The binder, a nanobody, covered a surface of short helices and adjoining loops on a MobA-like NTP transferase domain-containing protein from Myxococcia. Leucines and prolines lay there among polar and charged side chains. All structures and binding effects described here were inferred by computation rather than observed.

Target sequence: MDRRPLLAIFVGGRSRRMGTHKGLLPTPGGSETIVESLVRLGREAGLDCALIGDAGPYWQLVPEAARIDDDPPNGGPLAGLRAAVRHALATGHSHLVAVACDMPYVTAEALREASEHPSSAAVLAPRQGPGAPWEPMLARYDAARLADVLDKTLVEQARSFQKLFEMVEVDRLPLSLAVARALRDWDEPGDIEP

Starting nanobody: EVQLVESGGGLVQPGGSLRLSCAASGFTFEDYPMSWVRQAPGKGLEWIGRIIPLDITLYNPSLKSLVTISRDNSKNTLYLQMNSLRAEDTATYYCARESLSGPRRVGDYDIWGQGTTVTVSS

Backbone model:
Amino acid sequence: MDRRPLLAIFVGGRSRRMGTHKGLLPTPGGSETIVESLVRLGREAGLDCALIGDAGPYWQLVPEAARIDDDPPNGGPLAGLRAAVRHALATGHSHLVAVACDMPYVTAEALREASEHPSSAAVLAPRQGPGAPWEPMLARYDAARLADVLDKTLVEQARSFQKLFEMVEVDRLPLSLAVARALRDWDEPGDIEP
Amino acid sequence: EVQLVESGGGLVQPGGSLRLSCAASGFTFEDYPMSWVRQAPGKGLEWIGRIIPLDITLYNPSLKSLVTISRDNSKNTLYLQMNSLRAEDTATYYCARESLSGPRRVGDYDIWGQGTTVTVSS
Repeated sequence: MDRRPLLAIFVGGRSRRMGTHKGLLPTPGGSETIVESLVRLGREAGLDCALIGDAGPYWQLVPEAARIDDDPPNGGPLAGLRAAVRHALATGHSHLVAVACDMPYVTAEALREASEHPSSAAVLAPRQGPGAPWEPMLARYDAARLADVLDKTLVEQARSFQKLFEMVEVDRLPLSLAVARALRDWDEPGDIEP
Repeated sequence: EVQLVESGGGLVQPGGSLRLSCAASGFTFEDYPMSWVRQAPGKGLEWIGRIIPLDITLYNPSLKSLVTISRDNSKNTLYLQMNSLRAEDTATYYCARESLSGPRRVGDYDIWGQGTTVTVSS
């Protein structure tokens, strides 16, 4: 029986700003860190959760989430995706949904939409419009179809999600209000938008 | 036995400052997120803020400018510094240990102290 998608929460590397781990920043409500919120929302959406990358700052906050190191170390975001794909296969998840620690507006609804939207493509991803780059976060990845491709990206030193997306079939996740909101940048105080 | 014991409460004038302490025993103190919570007379519980591993602090936005949470892991002691106190800050103040098991959410505490009372009055 296929398990529901794994929620892969990317915590490493480029989530830093001014020495701050972005996953430790408070949500707009103030009571949770972003990493705690993402794990809670993943669970509300019915997804098992994994932290991908250097989880050392986070594991005591969210001990229920699996902790998966990049493979190879310092290999950038595709190294994280490769590790997540291998873990998903090893644990019986056919797909994973990726999120980052700088996404304070993710909701359980957005996660359910990404996890449940019908598609047989290797990647189901949002994009802001025709010709825009695919969004690699809030995207769903077919683990079995990507395993060999990700090995090839390592050998060929293709290091970006955009190059990966050139090698596989990508289908569009519709930009519902929930999905569009989940991709928004962090609001400033006083910016209140309906 | 696991215990949390608050101290430092008392009478203070409006505009004054007070530091509360919470002495912890019976567990690996630095591994647990800890919260301060207060209850004004006749009111419900109000979350003040929390400190998590690596001593990162998060605060109730309505109280953020008035309070500072810290801890000394060598003394197993949690602190709440309160400044510019007002009559509405009169309450019983509790420290609480956040659970590391089960669903994680603010308000899931497995150990509470007995509280210390702060009265802000002329």

Numbering runs sequentially along each chain, not by an antibody scheme. The starting design touched two stretches of the target, roughly Leu24 to Glu36 and Gln60 to Pro63, mainly through its binding loops, CDR1 to CDR3. Each variant was made from the baseline, meaning the best design up to that point, and every substitution was in the binder.

## Variant 1: Pro53 to Ala, Ile56 to Tyr

Against the starting design, Pro53 to Ala with Ile56 to Tyr, both in CDR2, won on predicted binding. Ile56 had only grazed target Leu24, whereas tyrosine lay against Leu24 and Leu25 and hydrogen-bonded to the backbone of His21. Ala53 made lighter contact with target Gln60 than proline had, while binder Ile52 and Leu54 gained contacts with target Leu24 and His21, respectively. A ring with a polar tip plausibly suited this mixed surface, although the comparison did not separate the substitutions. Both were carried forward.

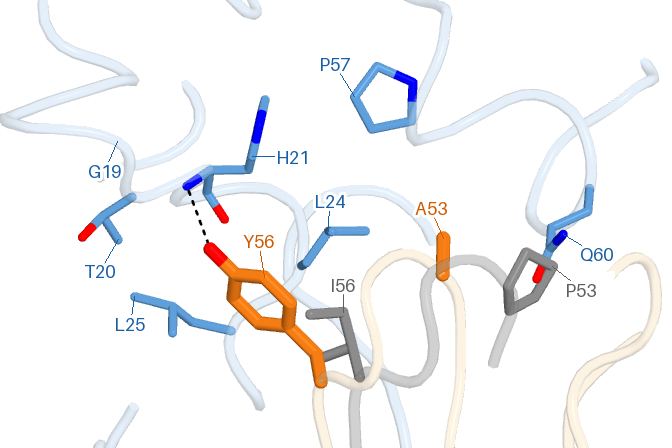
Ile56 to Tyr and Pro53 to Ala, with old side chains in gray, new ones in orange, and target residues including His21, Leu24, Leu25 and Gln60 in blue. Here and below, any dashes link polar atoms that lie close in one sampled model; the text counts only contacts that most of the models share.

## Variant 2: Tyr32 to His, Arg50 to Lys

Introducing Tyr32 to His in CDR1 and Arg50 to Lys in CDR2 gave much looser predicted binding. Tyr32 had brushed target Gln60, while Arg50 had formed a salt bridge with target Glu36 and a hydrogen bond to the Ser31 backbone. Lysine keeps the charge but may be unable to serve both partners as arginine's branched tip can. The variant could not be placed reliably on the target, so the cause remained uncertain.

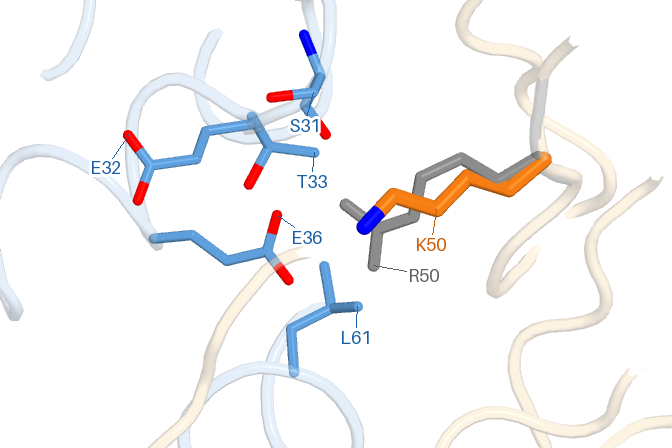
Arg50 to Lys, overlaid on the earlier pose, near target Ser31 and Glu36.

## Variant 3: Arg104 to Lys

Arg104 to Lys in CDR3 was computed to be far better than the baseline. Arg104 had touched target Leu61 to Pro63 in the starting design but had no stable partner in the current baseline. Lysine formed a salt bridge with target Glu36 and rested against Leu61 and Pro63, while binder Asp31 gained contact with target Trp59. The slimmer side chain may have fitted more easily while bringing its charge to the glutamate. Lys104 joined the baseline.

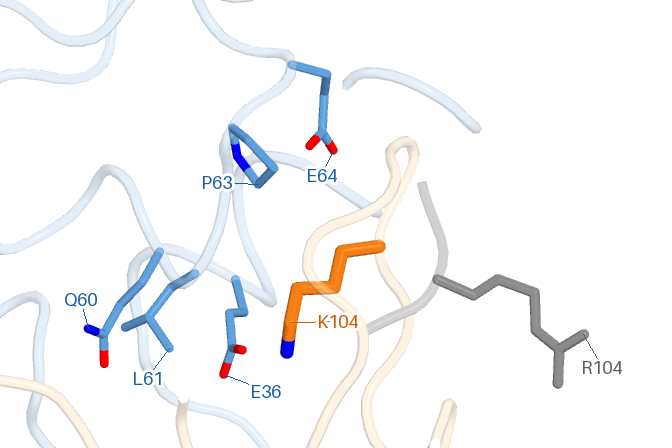
Arg104 to Lys beside target Glu36, Leu61 and Pro63.

## Variant 4: Leu100 to Trp

Leu100 to Trp in CDR3 appeared to hurt modelled binding badly. Tryptophan kept leucine's contacts with target Trp59 and Gln60 and added a hydrogen bond to the Gln60 backbone. However, binder Asp31, Pro33 and Ala53 each lost an interaction with that pair. The bulky ring probably displaced its neighbors, costing more than the new bond returned.

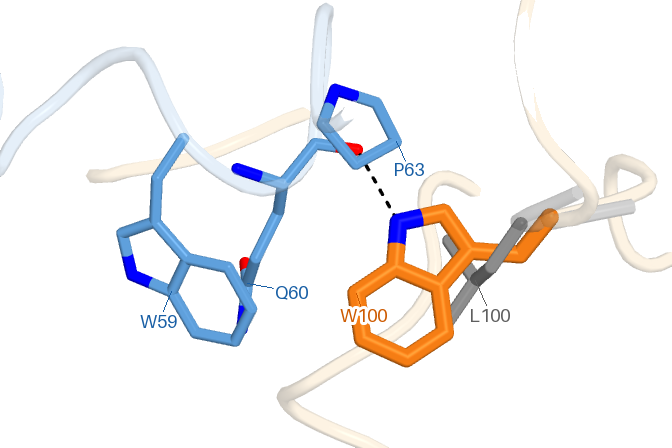
Leu100 to Trp with target Trp59, Gln60 and Pro63.

## Variant 5: Tyr56 to Val, Lys104 to Arg

Against the baseline, Tyr56 to Val with Lys104 to Arg lost heavily on predicted binding. No dependable complex emerged. Valine has neither the reach nor the hydroxyl that tyrosine used at target His21, Leu24 and Leu25, and arginine reversed the substitution that had reached target Glu36. Both could have contributed.

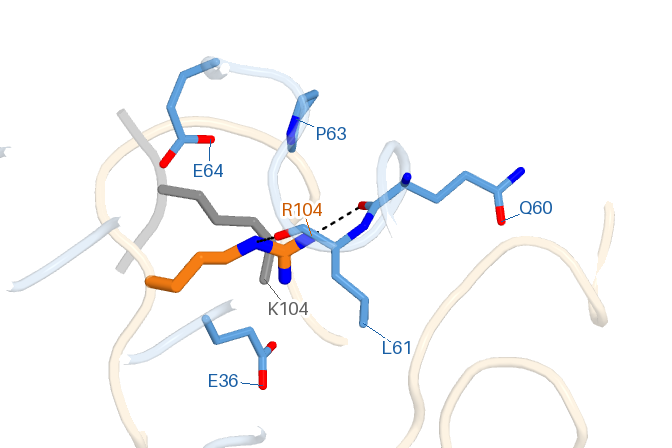
Lys104 to Arg near target Glu36, Leu61 and Pro63.

## Variant 6: Tyr56 to Ile

With Tyr56 to Ile alone, predicted binding became much looser. Isoleucine still touched target Leu24 but gave up Leu25 and the His21 hydrogen bond, and binder Ala53 and Leu54 also lost contacts. This reversal isolated the value of Tyr56, which seemed to help seat the surrounding loop.

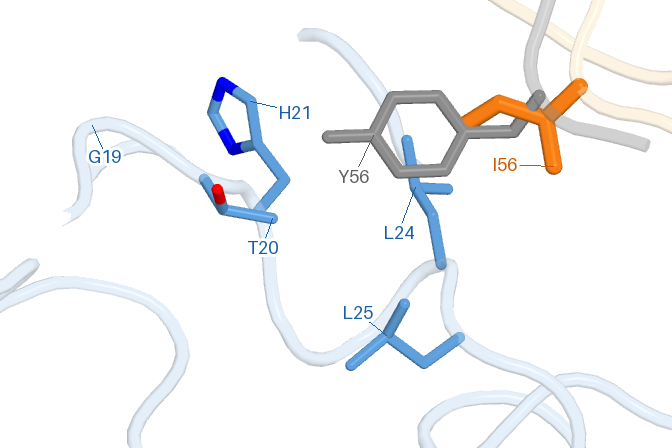
Tyr56 to Ile beside target His21, Leu24 and Leu25.

## Variant 7: Phe29 to Ile, Val106 to Pro

Phe29 to Ile in CDR1 with Val106 to Pro in CDR3 was computed to be about equivalent to the baseline. Neither residue at position 29 engaged the target steadily. Proline gave up valine's contacts with target Ser31 and Glu32, suggesting that these mattered little or that the other substitution compensated. The baseline was kept.

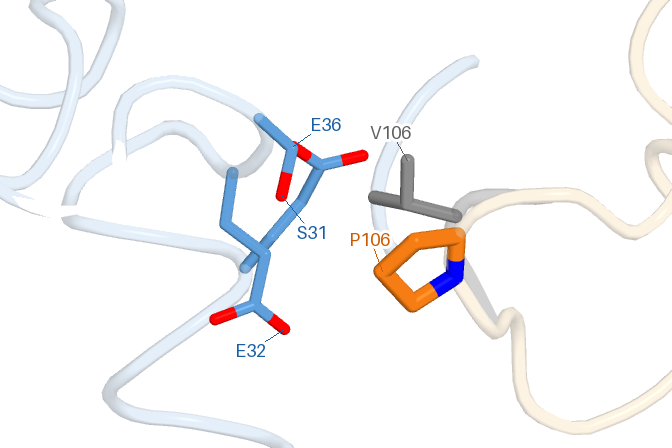
Val106 to Pro with target Ser31, Glu32 and Glu36.

## Variant 8: Ile52 to Tyr, Leu58 to Ser

Ile52 to Tyr with Leu58 to Ser, both in CDR2, seemed very damaging to modelled binding. Ile52 had nestled against target Leu24 and Leu61, and Leu58 against target Pro26, Glu32 and Thr33. Tyrosine may have crowded the first site and serine left the second underfilled, but there was no trustworthy structure to confirm either idea.

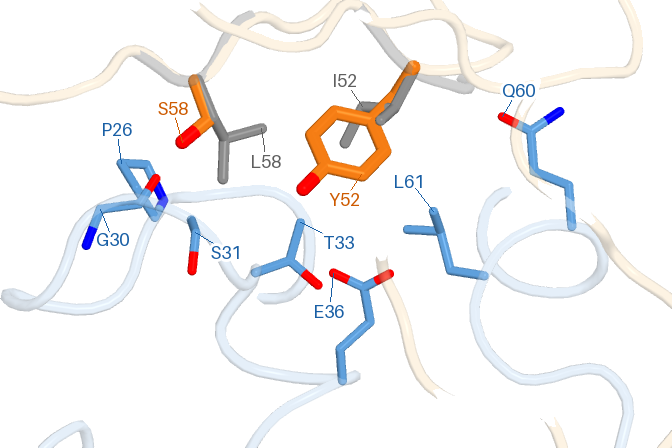
Leu58 to Ser and Ile52 to Tyr, overlaid on the earlier pose, near target Pro26, Thr33 and Leu61.

## Variant 9: Tyr59 to Asp, Val106 to Ile

Against the baseline, Tyr59 to Asp in CDR2 with Val106 to Ile lost on predicted binding. Binder position 59 only skimmed target Gly30 before and after, while Ile106 failed to keep valine's hold on target Ser31 and Glu32. Binder Pro103 also left target Arg43, and Lys104 lost its salt bridge. CDR3 may have shifted, though neither substitution could be singled out.

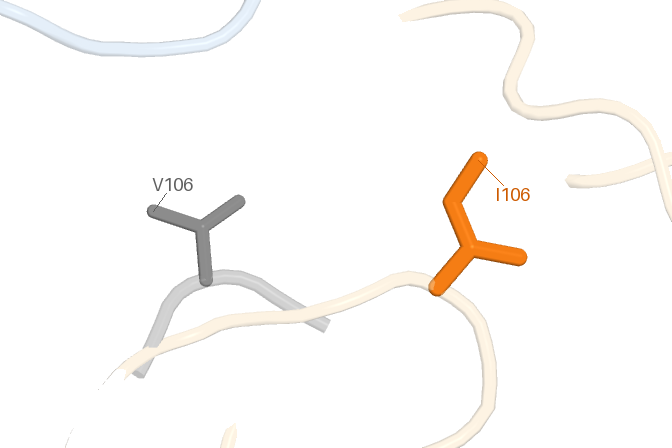
Val106 to Ile, with the old binder overlaid on the new pose and no target residue close enough to draw.

## Variant 10: Tyr56 to Ile, Leu100 to Arg

Introducing Tyr56 to Ile with Leu100 to Arg greatly loosened predicted binding. Ile56 retained only target Leu24, and Arg100 kept target Trp59 but not Gln60. The binder's links to target Arg43 through Pro103 and to Glu36 through Lys104 disappeared again. Since Ile56 alone had been very costly, arginine's share was unclear.

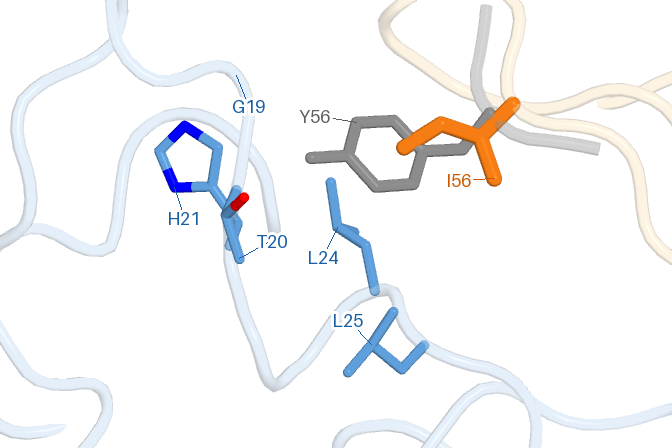
Tyr56 to Ile near target His21, Leu24 and Leu25.

## Variant 11: Tyr32 to Ile, Leu54 to Val

Tyr32 to Ile with Leu54 to Val in CDR2 came out far worse than the baseline in the prediction. Its placement on the target was unresolved. Leu54 had spanned target His21 and Pro57, perhaps too far for valine. Tyr32 had scarcely met target Gln60, but it might have supported the binder's own loops.

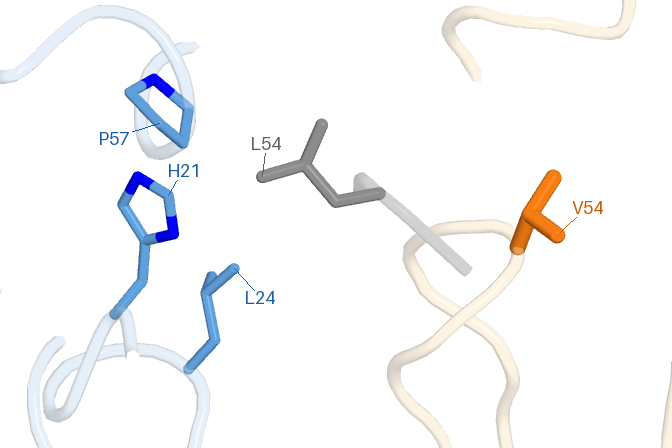
Leu54 to Val, overlaid on the earlier pose, with target His21, Leu24 and Pro57.

## Variant 12: Asp31 to Gly, Ala53 to Ile

Asp31 to Gly in CDR1 with Ala53 to Ile appeared to weaken modelled binding. Both original residues had made backbone hydrogen bonds to target Gln60, and both bonds vanished. Gly31 also lost target Trp59, while Ile53 leaned on target Leu24 instead of Pro57 and Gln60. Extra flexibility at 31 or extra bulk at 53 could have disturbed the close approach to this helix.

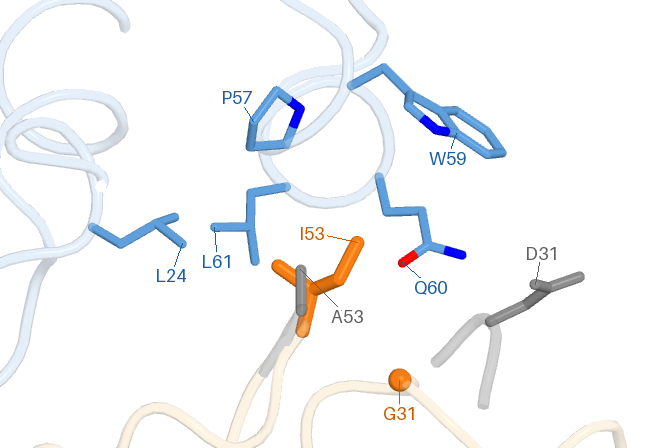
Ala53 to Ile and Asp31 to Gly beside target Leu24, Pro57, Trp59 and Gln60.

## Variant 13: Ile52 to Ser, Val106 to Lys

Against the baseline, Ile52 to Ser with Val106 to Lys lost by a wide predicted margin. No reliable binding arrangement was found. Serine would offer little nonpolar surface to target Leu24 and Leu61, and lysine put a long, charged chain where valine had met target Ser31 and Glu32. Their effects could not be separated.

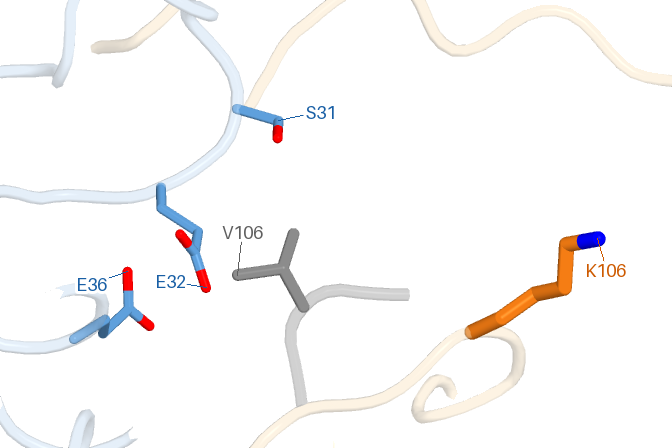
Val106 to Lys, overlaid on the earlier pose, near target Ser31, Glu32 and Glu36.

## Variant 14: Phe29 to Ile, Pro103 to Gly

Introducing Phe29 to Ile with Pro103 to Gly in CDR3 gave tighter predicted binding. Position 29 still had no consistent target partner. Pro103 had rested on target Arg43, whereas glycine made a backbone hydrogen bond to target Glu64. Binder Glu30, Pro33 and Tyr56 gained interactions with target Gln60, Leu61 and His21, respectively, though Lys104 left target Pro63. Glycine's flexibility and backbone NH, both absent in proline, offered a plausible explanation, but it was never tested alone. Both substitutions were carried forward.

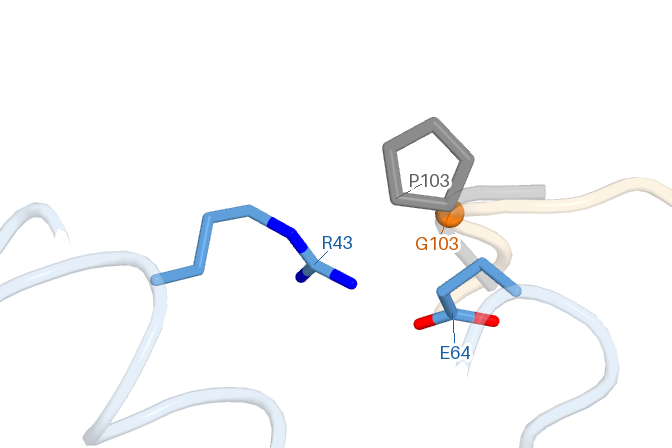
Pro103 to Gly with target Arg43 and Glu64.

## Variant 15: Leu54 to Ile

Leu54 to Ile was computed to be far worse than the baseline. Leucine had fitted against target His21, Leu24 and Pro57, while isoleucine merely brushed the last two. Binder Pro33, Ile52 and Ala53 lost contacts too, despite gains at binder Tyr56 and Pro61. The two side chains are isomers, so shape was the likely cause: isoleucine branches closer to the backbone. Leu54 stayed.

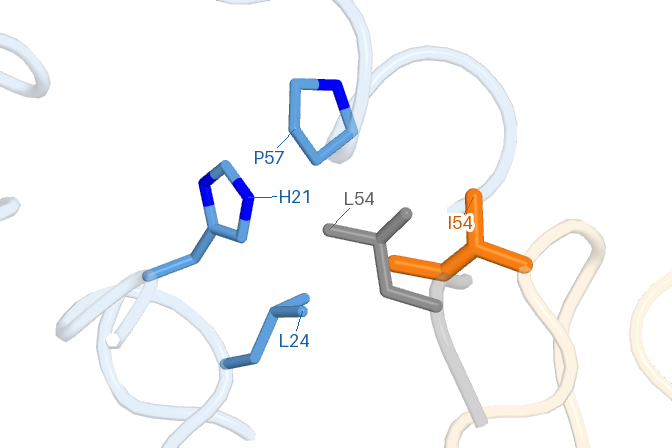
Leu54 to Ile beside target His21, Leu24 and Pro57.

## What the predictions favored

Variant 14 was the best design overall, with far better predicted binding than the start. It differed from the start by Ile29, Ala53, Tyr56, Gly103 and Lys104.

Final nanobody: EVQLVESGGGLVQPGGSLRLSCAASGFTIEDYPMSWVRQAPGKGLEWIGRIIALDYTLYNPSLKSLVTISRDNSKNTLYLQMNSLRAEDTATYYCARESLSGGKRVGDYDIWGQGTTVTVSS

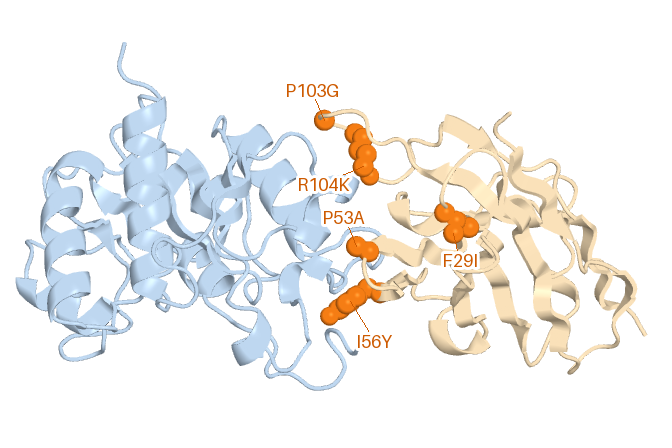
The whole final complex, with the target in pale blue, the binder in pale orange and side chains that differ from the start as orange spheres.

The predictions favored a closely fitted CDR2. Single substitutions supported tyrosine at 56, reaching target His21, Leu24 and Leu25, and leucine at 54, spanning target His21, Leu24 and Pro57. Paired substitutions pointed less directly to aliphatic side chains at 52 and 58, a small residue at 53, and arginine at 50 for target Ser31 and Glu36.

Around target Trp59 to Glu64, the preferred binder made backbone hydrogen bonds from positions 30, 31, 53 and 103, the last a flexible glycine. It had a moderately sized leucine at 100 and lysine rather than arginine at 104. That lysine still touched target Leu61 in the final model, although its earlier salt bridge was no longer evident.

The predictions argued against tryptophan's bulk at 100, short branched side chains at 56, and branching next to the backbone at 54. On this surface, they favored side chains that made their own contacts while letting their neighbors keep theirs.